# Nanobody substitutions against a Ruminobacter SHOCT-like domain-containing protein

Target, the SHOCT-like domain-containing protein from Ruminobacter: MNELMTAPTTDEIIRNAQYHQAQRVVELLLSKGLITPVEYEKITDINRMTYHPFLEEILPKQVDISVD

Starting nanobody (numbered sequentially along the chain): QVQLVESGGGLVQAGGSLRLACIASGRTSSIYLTAWFRQAPGKEREFVAAITRTGLVRYYGESVKGRFTISRDNAKNTVYLQMNRLKPEDTAVYFCAAARILTDRYSDPDLYDFWGQGTQVTVSS

Computed backbone of the complex, before any changes:
């Protein structure tokens, strides 16, 4: 049986929006060099556990690091 | 308590592509960093790439940057290594590894707690 995705509740929509607002702040801090990539990872992990978003991957900022 | 199984290795011509998969099972919630290492005969194990639990931070060895892409699908507990523009010097056994700590010393194999058995990649000229 193909599963139909249920529509999100009002609470889920609000939490998802709160997650993405929090992530915009974290991404700004990262871009300004005020936090490291490791801190970015840790804070993002906390934000996902706090807000339980259903659309975690909307235009996420990825960080690529190369060993020189 | 965590098992890692690699797949997708094989024989490919130079310039070709392969996609490796590392499937994790067990207590996967304890994993914060997943990496690929490779070892050619007679050589030391070399760091290839790593990815964090969120998938947002990715690390690459200089020799593979721009050619290889690491990604993850958390719903499947799977980490992928897309290998493009393969060269004979990429020939090696590729190992998946996982660490219970997040660290900026990601290229040190001693920091990884769990290891797969490896998958052979052979690039012919």
């Amino acid at each position: 049986m193909n599963e139909l995705m249920t529509a999100p509740t009002t609470d889920e929509i609000i939490r998802n929006a709160q997650y993405h607002q929090a992530q915009r702040v974290v991404e700004l801090l990262l871009s300004k060099g005020l936090i490291t990539p490791v801190e970015y990872e840790k804070i993002t992990d906390i934000n996902r556990m706090t807000y339980h978003p259903f659309l975690e991957e909307i235009l996420p900022k990825q960080v690529d690091i190369s060993v020189d | 308590q965590v098992q890692l199984v690699e797949s997708g290795g094989g024989l490919v011509q130079a310039g070709g592509s392969l996609r490796l998969a590392c499937i994790a099972s067990g207590r996967t919630s304890s994993i914060y960093l997943t990496a690929w290492f490779r070892q050619a005969p007679g050589k030391e194990r070399e760091f290839v790439a790593a990815i964090t639990r969120t998938g947002l931070v990715r690390y690459y060895g200089e020799s593979v940057k721009g050619r290889f892409t690491i990604s993850r699908d958390n719903a499947k507990n799977t980490v992928y290594l897309q290998m493009n523009r393969l060269k004979p010097e990429d020939t090696a056994v590729y190992f998946c590894a996982a660490a219970r700590i997040l660290t900026d010393r990601y290229s040190d194999p001693d920091l990884y707690d769990f290891w797969g058995q490896g998958t052979q990649v052979t690039v012919s000229s």

All structures and binding effects here were predicted computationally, not measured.

## Tyr106→Val

When Tyr106→Val was made in the binder's CDR3, predicted binding went up, and this mutant became the current lead. The tyrosine had packed against target Val67, which the smaller valine only grazed. Meanwhile, binder Tyr59 picked up its own contact with Val67. Removing the bulky ring may have let that hydrophobic target residue settle against Tyr59 instead.

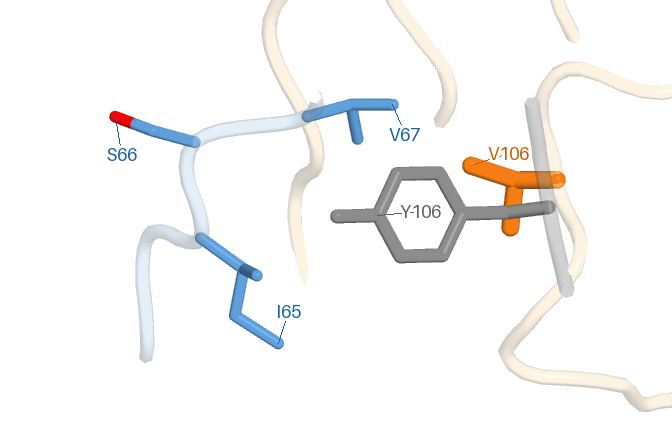
Tyr106→Val near target Ile65, Ser66 and Val67, with the old side chain in gray, the new one in orange and target residues in blue. Each close-up shows one of several predicted models, with close polar atoms joined by dashes; only those that persist from model to model count as bonds in the text.

## Leu56→Tyr

Judged against the current lead, the Leu56→Tyr mutant had a looser predicted hold on the target. This CDR2 leucine had packed against target Tyr40, Thr44 and Pro60. Tyrosine kept the backbone hydrogen bond to target Val63 and the Thr44 contact, but traded Tyr40 and Pro60 for Asp45 and Arg48, hydrogen-bonding to the latter.

New contacts appeared elsewhere, but binder Arg53 lost its backbone hydrogen bond to target Glu41 and its salt bridge to Asp45. The ring probably fitted the leucine's site poorly and disturbed the loop.

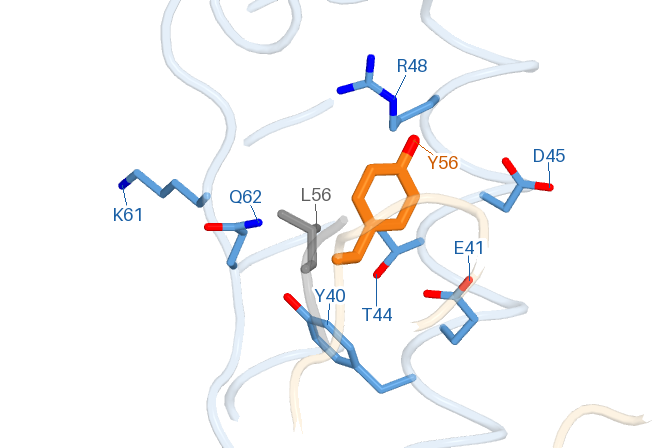
Leu56→Tyr with target Tyr40, Glu41, Thr44, Asp45 and Arg48.

## Tyr59→His

Predicted binding after Tyr59→His was far worse than that of the current lead. Tyr59, in CDR2, had lain against Ile65 and Val67 on the target's C-terminal strand, whereas histidine made no lasting contact with the target. Its smaller, more polar ring was presumably a poor cover for those hydrophobic side chains.

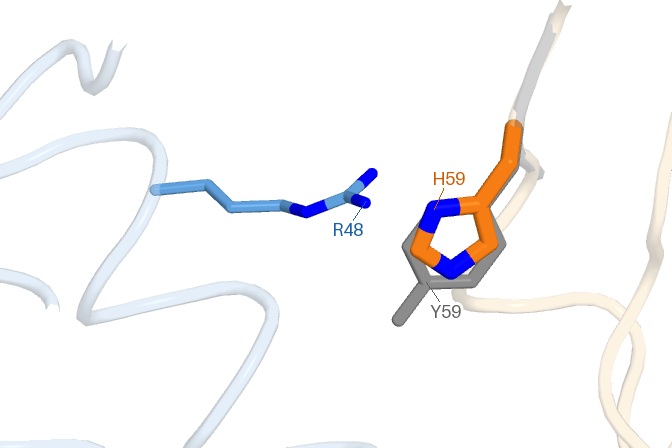
Tyr59→His with target Arg48, the earlier binder superimposed on the new pose.

## Thr54→Arg

Checked in silico, Thr54→Arg looked like a downgrade. The CDR2 threonine had nestled among Glu41, Thr44, Asp45 and Arg48 on a target helix, with its side chain hydrogen-bonded to Glu41. Arginine formed a salt bridge to Asp45, but binder Arg53 lost its own bridge to that residue. The new positive charge also sat close to target Arg48. The likely net effect was one salt bridge exchanged for another, with added repulsion and fewer hydrogen bonds.

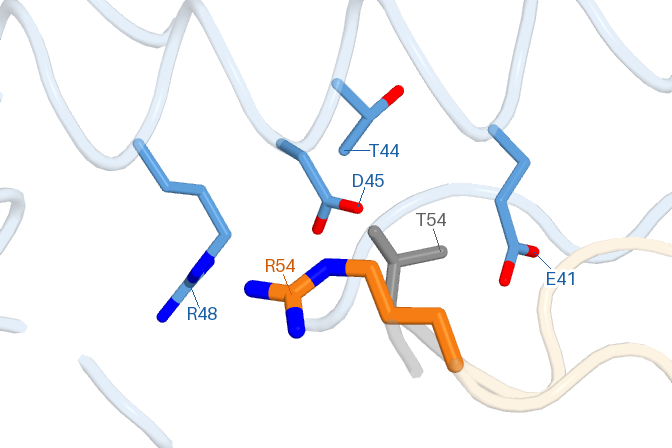
Thr54→Arg beside target Glu41, Thr44, Asp45 and Arg48.

## Leu56→Glu

The binder was altered by Leu56→Glu, and its predicted grip loosened sharply. The mutant could not be placed reliably on the target, so there were no new contacts to interpret. Leucine had offered a nonpolar surface to target Tyr40, Thr44 and Pro60. A carboxylate there would probably have had to shed water with little compensation.

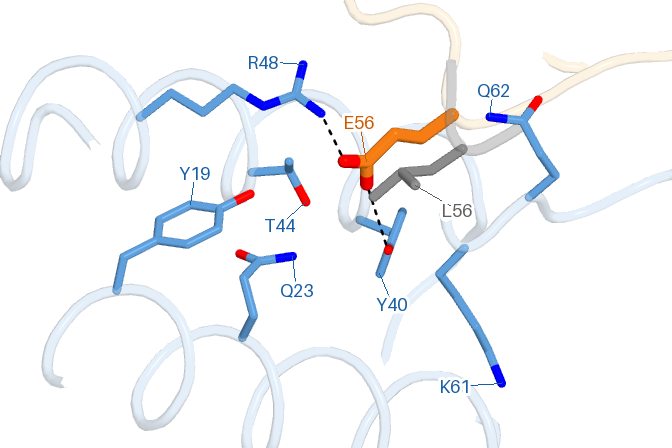
Leu56→Glu with nearby target residues, including Tyr40, Thr44 and Arg48.

## Tyr59→Asp

With Tyr59→Asp in the binder, predicted binding dropped steeply, and no dependable binding mode emerged. Aspartate is short and charged, so it seems unlikely to have replaced the ring's packing against target Ile65 and Val67. The strand also carries Asp64 and Asp68, which may have made extra negative charge unwelcome.

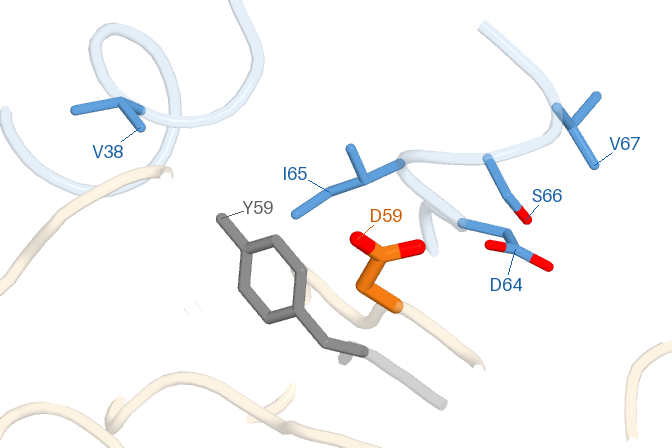
Tyr59→Asp with target Val38, Asp64, Ile65, Ser66 and Val67.

## Leu56→Asn

Compared with the current lead, the Leu56→Asn mutant's modelled hold was much looser, and its position on the target was uncertain. Asparagine is uncharged and roughly leucine's size, which made the comparison useful. Charge and bulk alone could not account for the losses at this position. The site around target Tyr40, Thr44 and Pro60 apparently needed a nonpolar side chain.

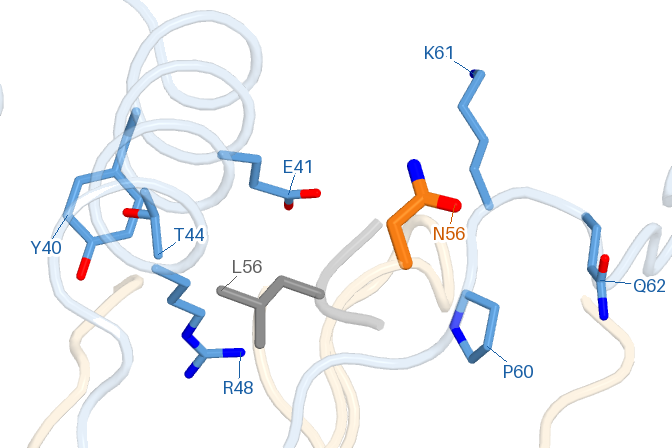
Leu56→Asn among target Tyr40, Glu41, Thr44, Arg48 and Pro60.

## Val57→Glu

Binding after Val57→Glu was predicted to be far worse than the current lead's, and the model gave no trustworthy arrangement of the complex. This CDR2 valine had rested on target Pro37. Glutamate would have put a charge against that nonpolar ring, close to the like charge of target Glu41, and either could have caused the loss.

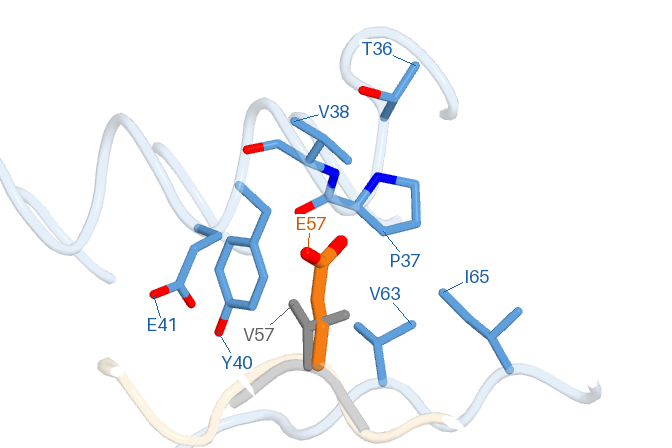
Val57→Glu superimposed on the earlier design's pose, with target Pro37, Val38, Tyr40 and Glu41.

## Thr54→Asp

In silico, Thr54→Asp came out as a major downgrade, with no convincing docked structure. Aspartate might in principle have paired with target Arg48, but the threonine it replaced had also touched target Glu41 and Asp45. Repulsion from those acids probably dominated. Taken with the arginine mutant, this suggested that a full charge of either sign sat badly in this mixed patch.

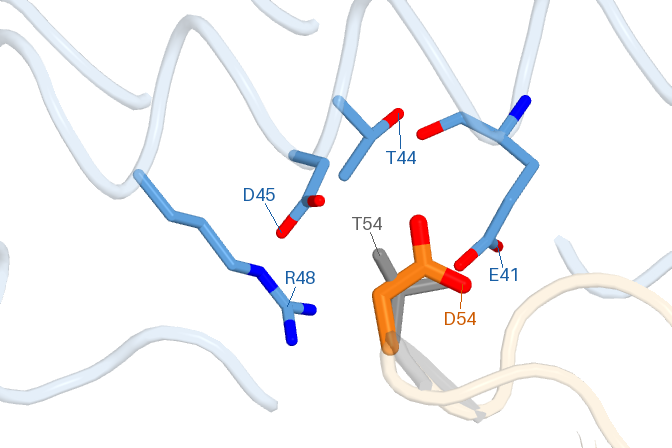
Thr54→Asp overlaid on the earlier design's pose, beside target Glu41, Thr44, Asp45 and Arg48.

## Leu102→Pro

Changing the binder by Leu102→Pro greatly weakened its predicted grip and left the binding mode unresolved. From CDR3, the leucine had packed against Val38, Glu41 and Lys42 on the target helix. Proline has less reach and restricts the backbone, so it may have both given up that packing and bent the loop.

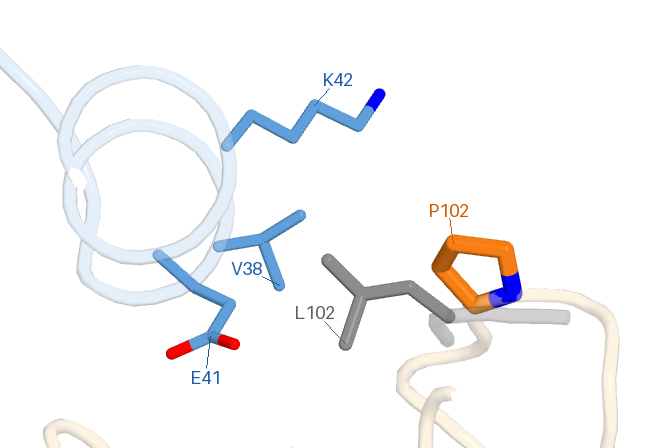
Leu102→Pro placed on the earlier design's pose, with target Val38, Glu41 and Lys42.

## Tyr32→Asp

Putting Tyr32→Asp into CDR1 sent predicted binding far down. The tyrosine had only brushed target Asp45, and aspartate held no persistent target contact. The larger changes were in the binder's CDR2, where Arg53 lost its salt bridge to Asp45, and both Arg53 and Thr54 lost backbone hydrogen bonds to target Glu41. Gains elsewhere did not compensate. Replacing a ring with an acid beside this acidic helix face plausibly unsettled the neighboring loop.

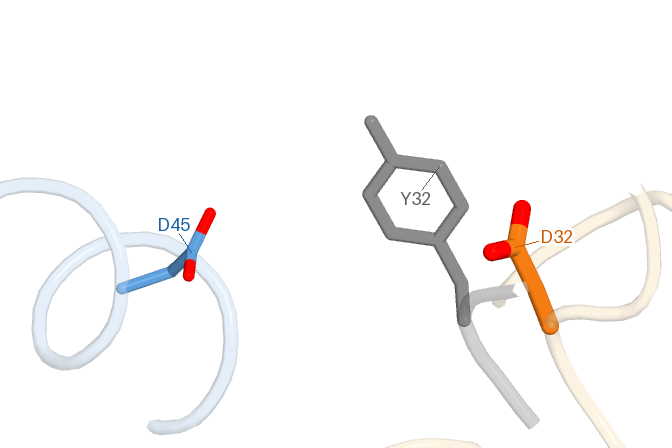
Tyr32→Asp near target Asp45.

## Tyr32→Trp

Set against the current lead, the Tyr32→Trp mutant had a firmer predicted hold, and it took over as lead with Val106 retained. Where tyrosine had scarcely reached target Asp45, tryptophan packed against both Glu41 and Asp45. The larger indole seemed to fill spare room along the helix without adding charge. Even acidic side chains have methylene groups on which a ring can rest.

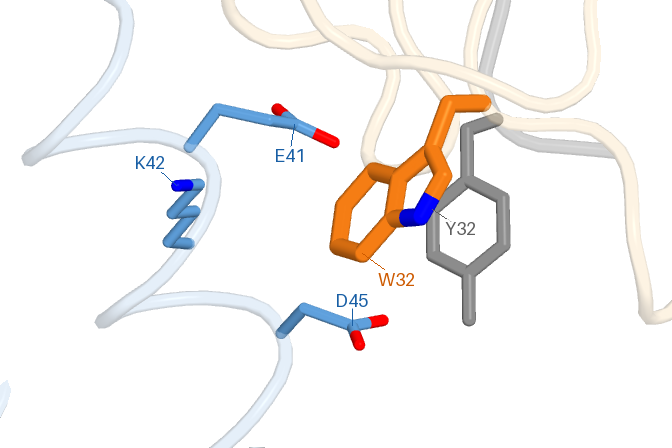
Tyr32→Trp with target Glu41, Lys42 and Asp45.

## Tyr59→Ile

Computed binding after Tyr59→Ile fell far below that of the current lead, and no reliable complex was obtained. Isoleucine is hydrophobic, so it might have seemed a reasonable partner for target Ile65 and Val67. Hydrophobicity was evidently not enough, perhaps because a short, branched side chain could not span those residues as the tyrosine ring had.

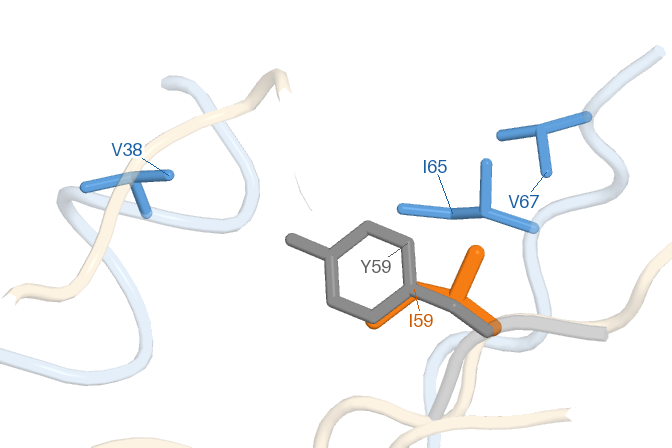
Tyr59→Ile with target Val38, Ile65 and Val67.

## Tyr59→Leu

Run through the same prediction, Tyr59→Leu looked like a severe downgrade and gave no credible placement on the target. Leucine branches farther from the backbone than isoleucine, but that did not help. Alongside the histidine and aspartate results, this pointed to a need for tyrosine's broad, long ring over target Ile65 and Val67. Whether its hydroxyl mattered was not tested separately.

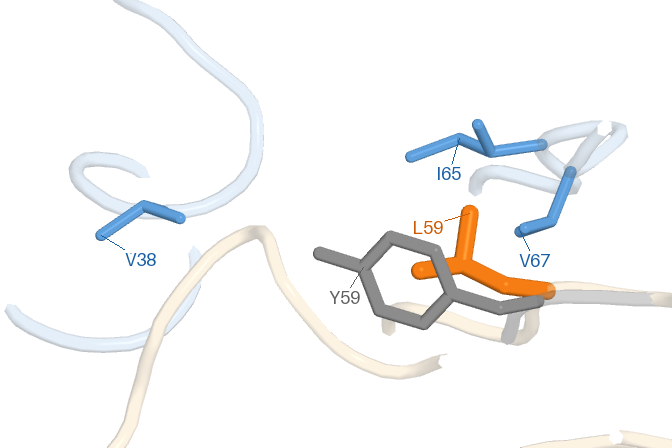
Tyr59→Leu superimposed on the earlier design's pose, with target Val38, Ile65 and Val67.

## Leu56→His

The binder was given Leu56→His, and its modelled grip slackened greatly. Histidine still touched target Tyr40 and Thr44, kept the backbone bond to Val63 and added a hydrogen bond to the backbone of Lys61. However, it lost target Pro60. Binder Thr54 also lost its backbone bond to target Arg48, and binder Val57 moved from target Pro37 to Tyr40.

These shifts did not fully explain so large a drop, though they were consistent with a site that preferred leucine's nonpolar shape.

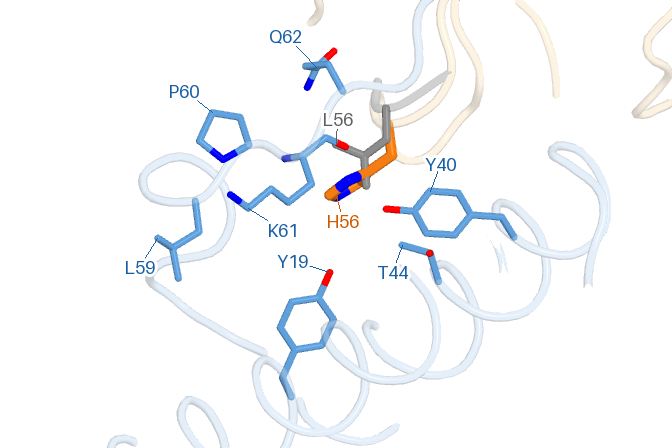
Leu56→His with target Tyr40, Thr44, Pro60, Lys61 and their neighbors.

## Leu102→Arg

When Leu102→Arg was introduced, expected binding went down heavily, and the binder's placement became unreliable. Target Glu41 was a possible salt-bridge partner, but the leucine had also lain against hydrophobic Val38 and positively charged Lys42. Arginine probably suited neither. As with proline, losing leucine's nonpolar packing was a likely part of the cost.

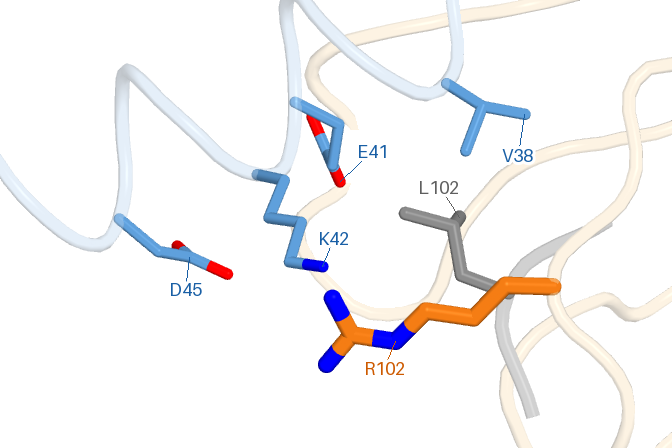
Leu102→Arg beside target Val38, Glu41, Lys42 and Asp45.

## Val57→Ile

Relative to the current lead, the Val57→Ile mutant's predicted hold was looser. Isoleucine kept the contact with target Pro37 and also reached Glu41, so the contacts alone did not explain the decline. One possibility is that the extra carbon crowded a snug site. Staying nonpolar cost less than switching to glutamate had, but valine remained preferable to both.

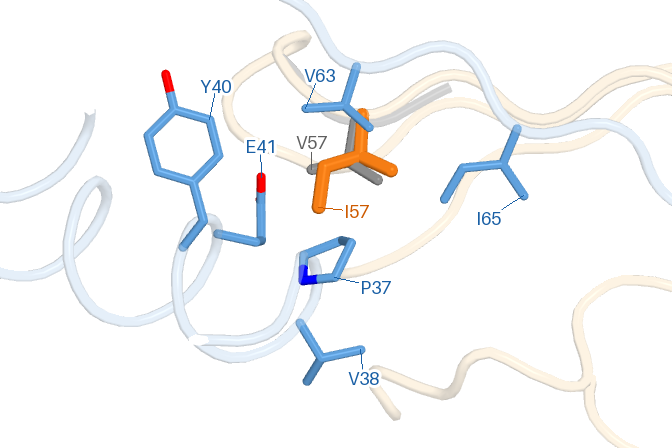
Val57→Ile with target Pro37, Val38, Tyr40, Glu41, Val63 and Ile65.

## Thr54→His

Predicted binding after Thr54→His was better than that of the current lead, and the substitution was kept. Histidine preserved the backbone hydrogen bond to target Glu41 and the packing against Glu41, Asp45 and Arg48. It gave up the Thr44 contact, the side-chain bond to Glu41 and the backbone bond to Arg48, but its ring hydrogen-bonded to both Asp45 and Arg48.

A neutral imidazole can donate a hydrogen bond at one nitrogen and accept one at the other. That may be why it suited these oppositely charged target residues when arginine and aspartate had not.

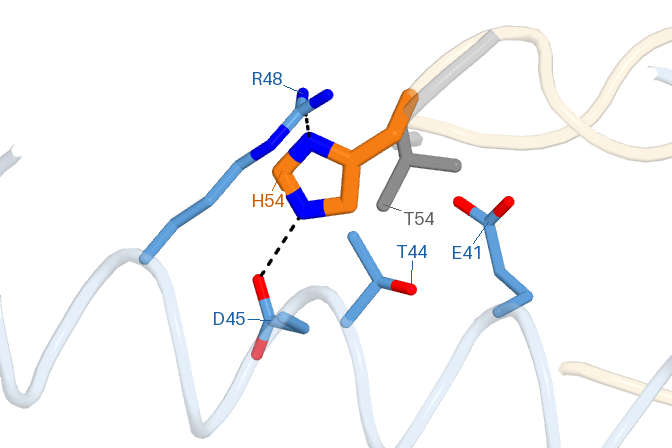
Thr54→His beside target Glu41, Thr44, Asp45 and Arg48.

## The design with Tyr32→Trp + Thr54→His + Tyr106→Val

The best design overall carried Tyr32→Trp + Thr54→His + Tyr106→Val. It was predicted to bind far better than the starting nanobody, and its interface was modelled with confidence.

Final sequence: QVQLVESGGGLVQAGGSLRLACIASGRTSSIWLTAWFRQAPGKEREFVAAITRHGLVRYYGESVKGRFTISRDNAKNTVYLQMNRLKPEDTAVYFCAAARILTDRVSDPDLYDFWGQGTQVTVSS

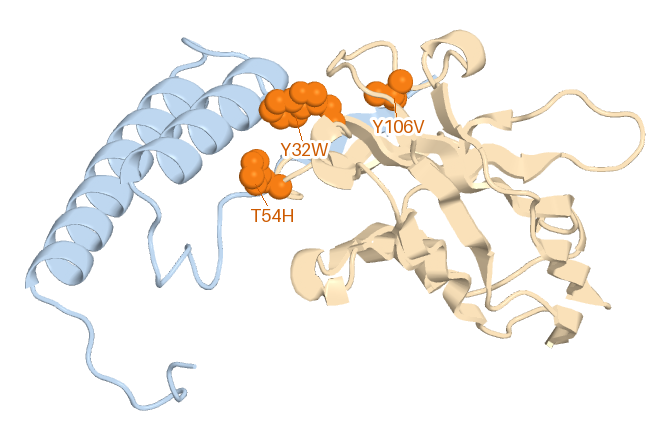
The final complex, with the target in pale blue, the binder in pale orange and the side chains that differ from the start as orange spheres.

## What this target wants from a binder

The predictions favored a binder that engaged both the target's helix, from Pro37 to Arg48, and its C-terminal strand, mainly through CDR2.

On the helix, binder Thr52 and the backbones of Arg53 and His54 hydrogen-bonded to target Glu41, while Arg53 formed a salt bridge to Asp45. The preferred choices there were a histidine at binder position 54 to link target Asp45 and Arg48, a large aromatic at 32, a compact valine at 57 and leucine at 102.

Along the strand, the backbones of binder Leu56, Arg58, Tyr60 and Glu62 paired with target Val63, Ile65 and Val67, and Arg58 added a salt bridge to Asp64. The predictions favored keeping binder Leu56 against target Tyr40, Thr44 and Pro60, and binder Tyr59 over target Ile65 and Val67. At binder position 106, valine did better than tyrosine.

The substitutions to avoid, by these predictions, were acids at binder positions 32, 54, 56, 57 and 59, arginine at 54 or 102, and proline at 102. Polar or aromatic replacements for Leu56, extra bulk at 57 and smaller side chains at 59 were also disfavored. An added hydrogen bond or salt bridge was no guarantee of better predicted binding, especially when it displaced existing contacts.